# Design review: a minibinder against a Streptomyces SnoaL-like domain-containing protein

Target sequence: MRLTLTDPLSGTLHAFLTRHTVQERNKALALALVESANRGEPCLLTALFAPDRPLLVCDSVLADGDHVALRLTATTGTAARCLFAEFRFDGEGRITEHHTTPRADAGPPAVTDHHPLPPAPRRPQGLAER

Starting binder sequence: SVLERSYLKLVKSYYKILLIHLKIVAKKHGMSPKKYNDTKAALKSIYEEAKANVGKDADTVLDEMMQIIEDAAQ

The two are predicted to dock like this:
Amino acid sequence: MRLTLTDPLSGTLHAFLTRHTVQERNKALALALVESANRGEPCLLTALFAPDRPLLVCDSVLADGDHVALRLTATTGTAARCLFAEFRFDGEGRITEHHTTPRADAGPPAVTDHHPLPPAPRRPQGLAER
Amino acid sequence: SVLERSYLKLVKSYYKILLIHLKIVAKKHGMSPKKYNDTKAALKSIYEEAKANVGKDADTVLDEMMQIIEDAAQ
């Protein structure tokens, strides 16, 4: 699909609205992972907490470029913990990178195609072996 | 779903912003009142169709609205 705009204001506005659209799409995709995790469906977030199934509440969502950051509260019973999750998206809306802080130190992170952790030490570190 | 809510919010934002943009373009290009009103009605029609069809791509809705304004400015 090719749009031809001759007015300079229209071209500038279209560029801003297109960038905004991508960022809003990426935010919505990240929030959909939270919804999927709360429904018990397999996803990146479900894998982080397995075998536990906390209720996740997204407290904040921000997008900049191809990056989305979430601040989450994960509640199991009466215990709650704060997490930050970061995602990077490609042009097709696929997640190409993800990171969580504090890291899930009890074992290897959720599947990444290209980022193995080092051997798990006795202290919390959260890095997986390559 | 959050994806549906995001889509509806985007399409509404496009419609509101592009109505303002249409006023600016209409004044800049000396658009006749009839052409301005016809273009405004076309934008509303695209917006109403987009609301009824949540599966439509938001980028496509944006491009359709922009093209209507561009065509009217010729």

All structures and binding changes described here were predicted by computation, not observed in experiments.

## Lys9Arg

Introducing Lys9Arg was predicted to leave binding steady. On the binder's first helix, Lys9 had no lasting target contact, whereas arginine formed a salt bridge with the target's Glu24. Such pairs can give back little more than they cost in lost hydration, which may have applied here. The starting design remained the incumbent.

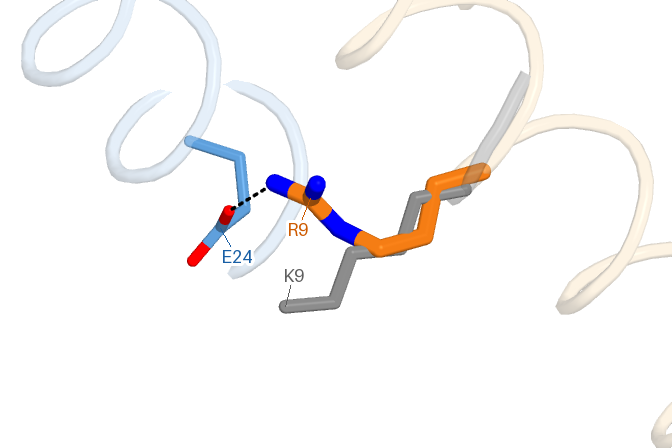
Lys9Arg beside the target's Glu24, with the old side chain gray, the new one orange and the target residue blue. These views use one predicted model apiece and draw its polar contacts as dashes; a bond that most other predictions lack is treated as absent in the text.

## Ala58Pro

The Ala58Pro candidate was modelled to be about as good a binder as the incumbent. On the binder's third helix, Ala58 only grazed the target's Thr21, while the proline ring rested against it. That small addition was apparently not enough, and it was not kept.

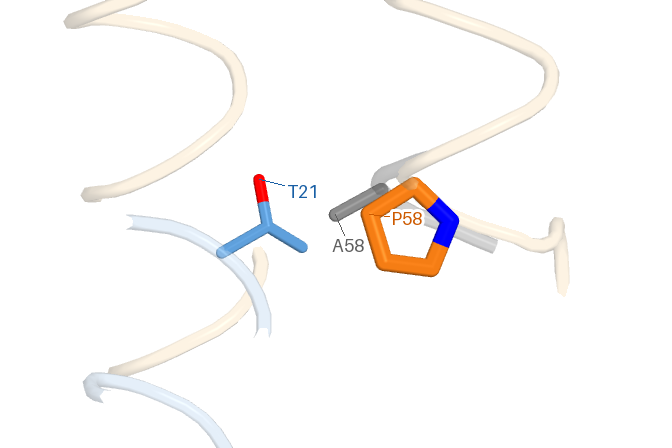
Ala58Pro beside the target's Thr21.

## Lys9Arg + Asp59Leu

With Lys9Arg + Asp59Leu in place, the target was predicted to be engaged better than by the incumbent. Arg9 again paired with the target's Glu24. On the third helix, Asp59 had hardly reached the target's Thr21, but leucine packed against both Thr18 and Thr21.

Since Lys9Arg alone had been neutral, leucine was the likelier contributor, perhaps because it suited the threonine methyl groups better than a carboxylate did. It was not tested alone, however. This candidate became the incumbent.

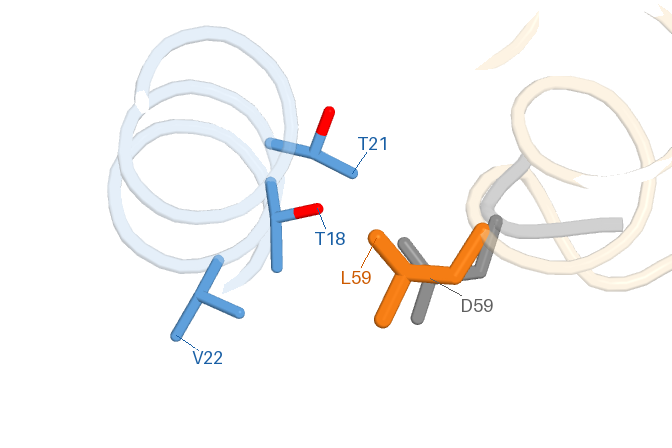
Asp59Leu with the target's Thr18, Thr21 and Val22.

## Asp63Asn

Computed binding strength for Asp63Asn seemed level with the incumbent's. Both side chains at this third-helix position hydrogen-bonded to the target's His14 and lay against its Leu3, although asparagine lost a contact with its Met1. The charge appeared dispensable, but Asp63 stayed.

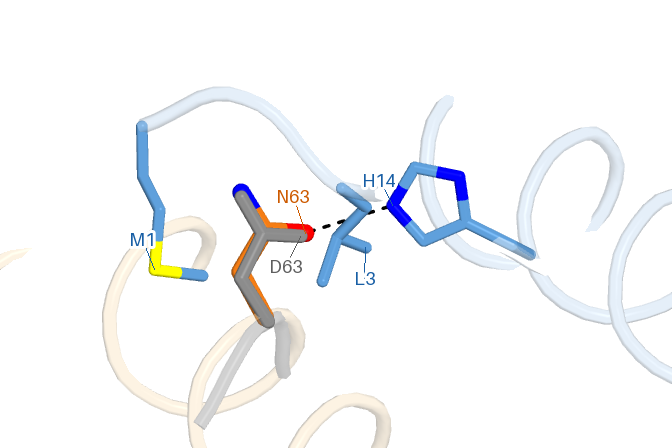
Asp63Asn with the target's Met1, Leu3 and His14.

## Ser6Glu + Tyr14Ser

Engineering Ser6Glu + Tyr14Ser into the first helix gave the target an essentially unchanged partner in the predictions. Glu6 packed against the target's Ala28 but brought a negative charge close to its Glu24. Ser14 gave up the tyrosine's hydrogen bond to the target's Thr21.

Elsewhere, the binder's Leu3, Leu18 and Leu59 gained packing, while its Val2 left the target's Ala28. Gains and losses may have cancelled, and neither substitution was kept.

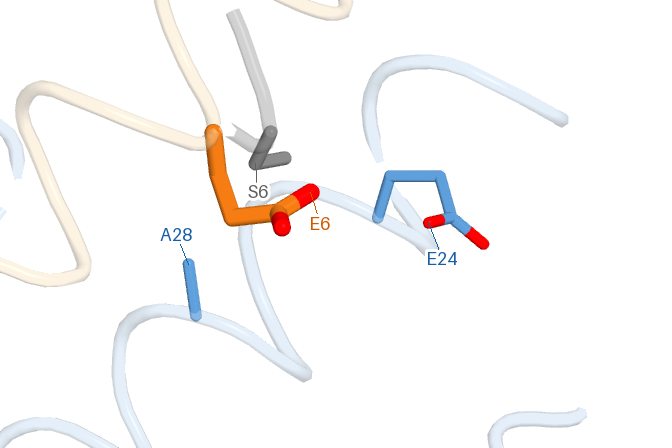
Ser6Glu with the target's Glu24 and Ala28.

## Leu18Glu + Leu62Gln

Introducing Leu18Glu + Leu62Gln gave far looser predicted binding. In the incumbent, Leu18 on the first helix skimmed the target's Leu13 and Leu17, and Leu62 on the third lay against the target's His14 and Leu17.

The candidate could not be placed reliably on the target, so its new contacts were unknown. Two polar replacements may have disrupted a hydrophobic patch or the packing between the binder's helices. Both leucines stayed.

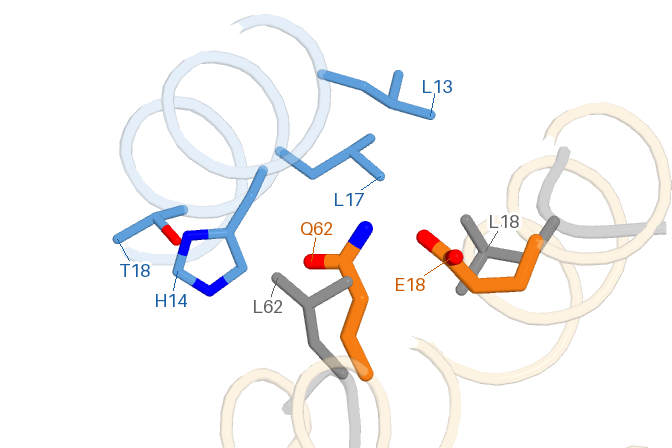
Leu18Glu + Leu62Gln laid onto the earlier design's pose, with the target's Leu13, His14, Leu17 and Thr18.

## Leu18Lys

The Leu18Lys candidate was predicted to be a worse binder than the incumbent and was dropped. Lysine, like leucine, only brushed the target's Leu13 and Leu17. The binder's His21 lost its packing against the target's Leu9, while the binder's Tyr14 gained some against the target's Leu17. Position 18 thus mattered despite little direct contact, possibly because a charge was poorly tolerated beside this nonpolar surface.

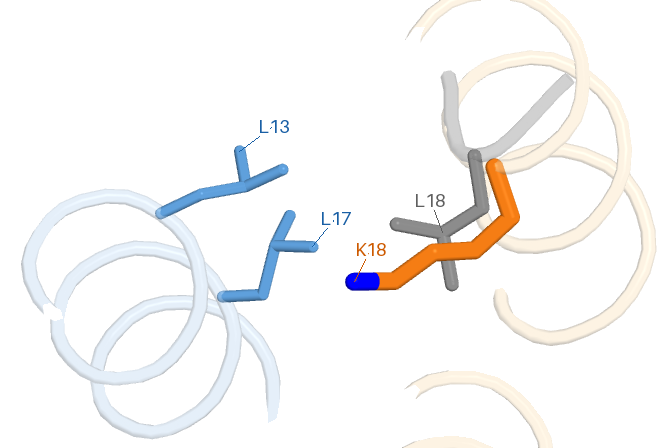
Leu18Lys with the target's Leu13 and Leu17.

## Leu3Tyr + Leu62Ser

With Leu3Tyr + Leu62Ser in place, modelled engagement of the target was worse than by the incumbent. Early in the first helix, the binder's Leu3 had fitted against the target's Ala28 and Leu29, but the bulkier tyrosine only grazed Ala28. Ser62 lost the packing against the target's His14 and scarcely reached its Leu17.

New contacts from the binder's Tyr14 and Met66 did not compensate. Lost hydrophobic packing was a plausible cause, though the two sites could not be separated. The pair was discarded.

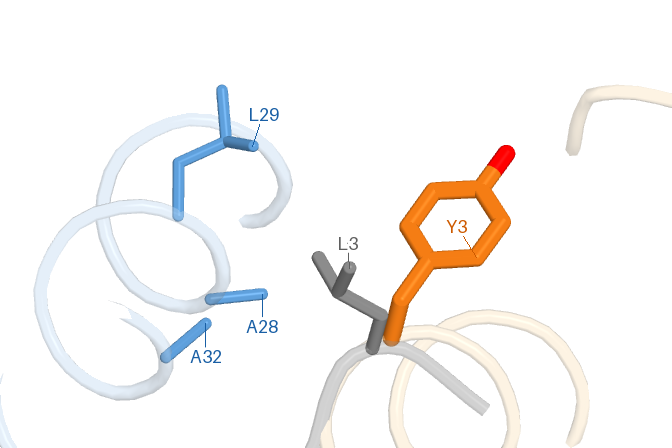
Leu3Tyr with the target's Ala28, Leu29 and Ala32.

## Ser13Glu + Ala58Pro

Predicted binding strength for Ser13Glu + Ala58Pro was higher than for the incumbent. Midway along the first helix, Ser13 had no stable partner, whereas the longer glutamate hydrogen-bonded to the target's His20. Pro58 again rested against the target's Thr21.

Proline alone had been neutral in the starting design, which suggested a role for Glu13, but it now had Leu59 as a neighbour and could also have contributed. Both substitutions entered the new incumbent.

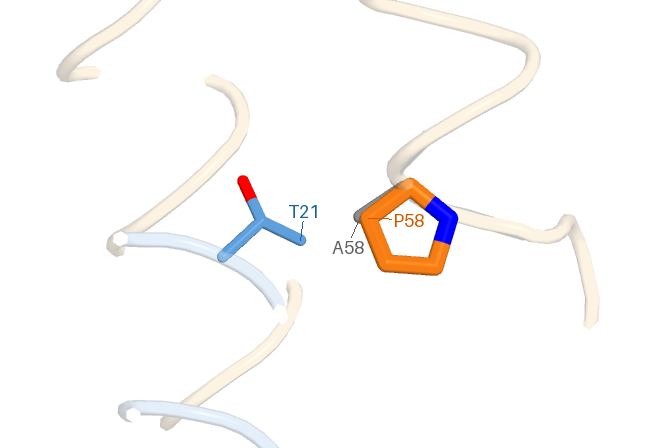
Ala58Pro next to the target's Thr21.

## Asp63Asn revisited

Engineered into this newer binder, Asp63Asn again left it an unchanged partner in the predictions. Asparagine preserved the hydrogen bond to the target's His14 and the packing against its Leu3, consistent with hydrogen bonding mattering more than charge. Asp63 was retained.

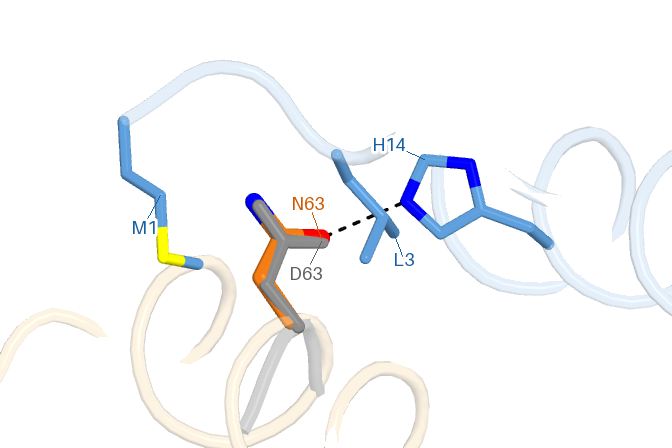
Asp63Asn near the target's Met1, Leu3 and His14.

## Arg5Ser + Leu59Ala

Introducing Arg5Ser + Leu59Ala left computed binding steady. Ser5 lost the first helix's salt bridge to the target's Glu35, and Ala59 withdrew from the target's Thr18 and only skimmed its Thr21.

The binder's Tyr14 gained contacts with the target's Leu17 and His20, while the binder's Glu13 lost its hydrogen bond. The tyrosine may have offset these losses, and Leu59 was evidently not essential in this setting. The incumbent stood.

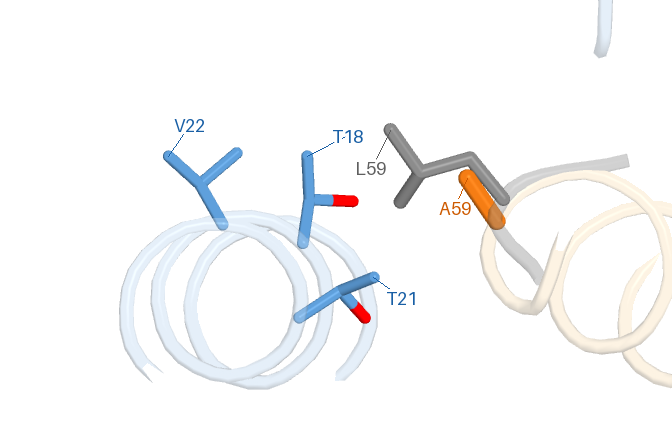
Leu59Ala with the target's Thr18, Thr21 and Val22.

## Ser1Lys + Val2Gly

The Ser1Lys + Val2Gly candidate was modelled as a far worse binder than the incumbent. Neither residue at the binder's first position held a target contact. Val2, however, had nestled against the target's Leu31, Ala32 and Glu35, and glycine lost all of this. The salt bridge from the binder's Arg5 also disappeared.

Removing the valine probably cost an anchor and may have frayed the first helix, although Val2Gly was not tested alone. Neither substitution was kept.

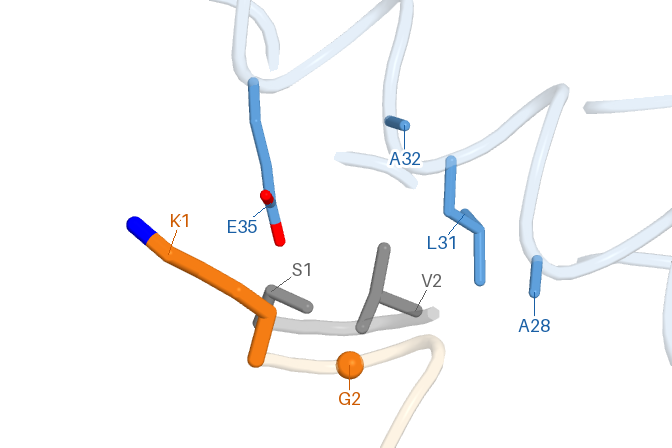
Ser1Lys + Val2Gly with the target's Ala28, Leu31, Ala32 and Glu35.

## Arg5Met

With Arg5Met in place, the target was predicted to be engaged about as well as by the incumbent. Methionine gave up the salt bridge to the target's Glu35 and found no lasting replacement. This suggested that losing the bridge did not by itself explain the previous candidate's drop. Arg5 stayed.

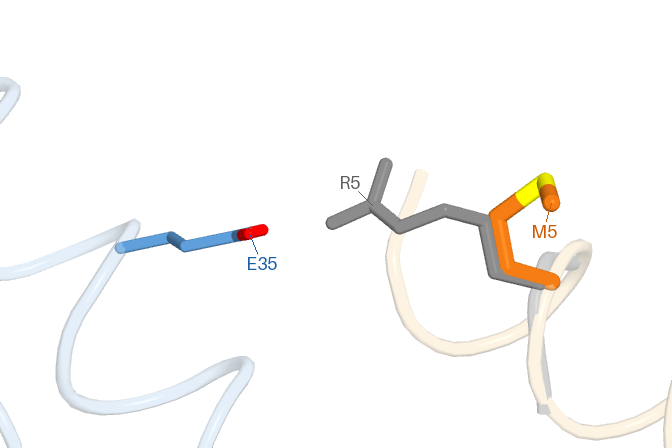
Arg5Met beside the target's Glu35.

## Leu18His + Glu70Gln

Computed binding strength for Leu18His + Glu70Gln was lower than for the incumbent. Late in the third helix, Glu70 had packed against the target's Leu5 and hydrogen-bonded to the backbone and side chain of its Thr6. Glutamine, a weaker acceptor, merely brushed the target's Ser10.

His18 remained at the fringe of the target's Leu13 and Leu17, but as with Leu18Lys, the binder's His21 lost the target's Leu9. Either substitution could have been responsible, and both were dropped.

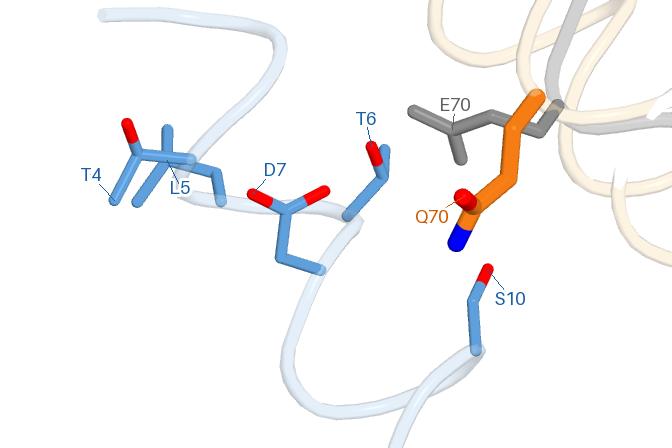
Glu70Gln with the target's Thr4, Leu5, Thr6, Asp7 and Ser10.

## Leu10Phe + Pro58Glu

Engineering in Leu10Phe + Pro58Glu made the binder a far looser predicted partner. On the first helix, Phe10 kept leucine's contacts with the target's Thr21 and Glu24 and added its His20, which lost its hydrogen bond to the binder's Glu13. Glu58 still lay against the target's Thr21.

These contacts did not explain so large a drop, since the same hydrogen bond had been lost earlier with no net cost. The incumbent was retained.

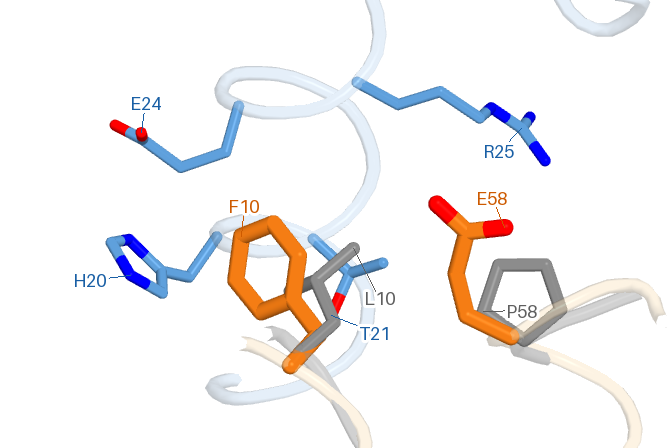
Leu10Phe + Pro58Glu with the target's His20, Thr21, Glu24 and Arg25.

## Ser6Thr

Introducing Ser6Thr gave tighter predicted binding. On the first helix, serine had hardly reached the target's Glu24 and Ala28, whereas threonine packed against both. Its extra methyl group probably filled a small gap without the like-charge encounter that glutamate had brought. This candidate became the incumbent.

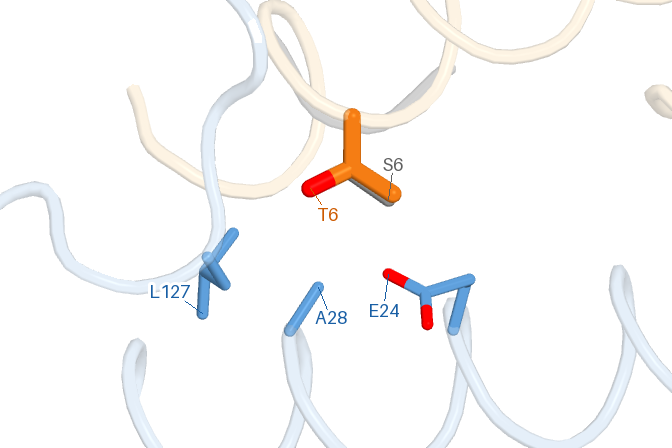
Ser6Thr with the target's Glu24, Ala28 and Leu127.

## Arg9Asn + Lys28Tyr

The Arg9Asn + Lys28Tyr candidate was predicted to be about as good a binder as the incumbent. These first-helix substitutions removed salt bridges to the target's Glu24 and Asp7, respectively, and neither new residue held a contact. The binder's Arg5 also parted from the target's Glu35. These ion pairs appeared to contribute little, and the incumbent stayed.

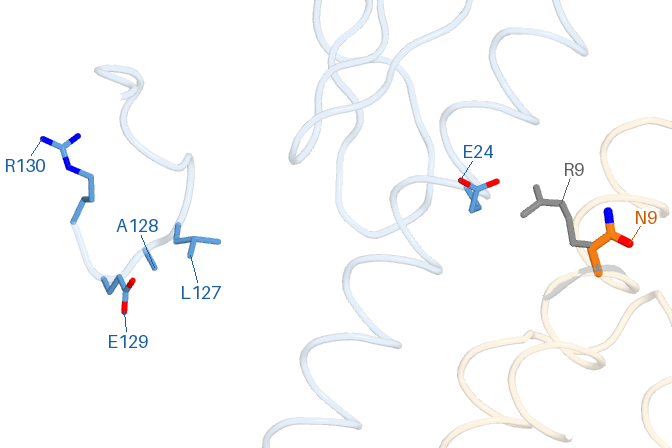
Arg9Asn with the target's Glu24, Leu127, Ala128, Glu129 and Arg130.

## Glu13Gln

With Glu13Gln in place, modelled engagement of the target matched the incumbent's. Glutamine preserved the hydrogen bond to the target's His20, suggesting that this contact needed no negative charge. Glu13 was retained.

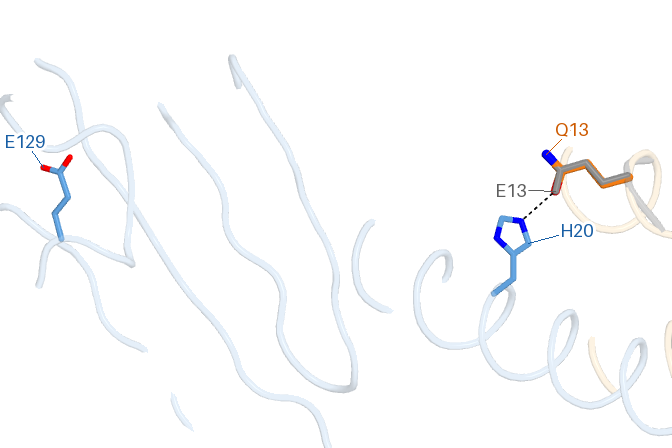
Glu13Gln with the target's His20 and Glu129.

## The final design and what the target favored

The best design carried Ser6Thr + Lys9Arg + Ser13Glu + Ala58Pro + Asp59Leu. It was predicted to bind far better than the starting design, and its interface was modelled with confidence.

Final binder sequence: SVLERTYLRLVKEYYKILLIHLKIVAKKHGMSPKKYNDTKAALKSIYEEAKANVGKDPLTVLDEMMQIIEDAAQ

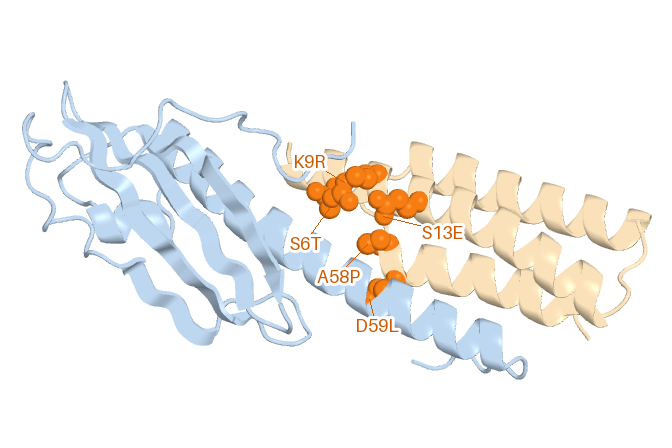
The whole final complex, with the target pale blue, the binder pale orange and side chains that differ from the start as orange spheres.

The predictions favored close, largely nonpolar packing from the binder's first and third helices. Val2 and Leu3 covered the target around Ala28 and Ala32; Leu10, Pro58 and Leu59 gathered at the target's Thr21; and Leu62 met the target's His14 and Leu17. The binder's Ile17, His21 and Met66 extended this surface but were never varied. Threonine at binder position 6, small and branched, was the only substitution to improve predicted binding alone.

Among polar binder positions, 13 and 63 accepted either an acid or its amide opposite the target's histidines, while Glu70 held the target's Thr6 where glutamine did not. Salt bridges from binder positions 5, 9 and 28 appeared optional.

The predictions disfavored replacing the binder's Leu18 with lysine, and every candidate with a polar residue there fared worse. They also disfavored candidates with glycine at position 2, aromatics at 3 or 10, glutamate at 58, polar residues at 62 or glutamine at 70, although each of those cautions rested on paired substitutions.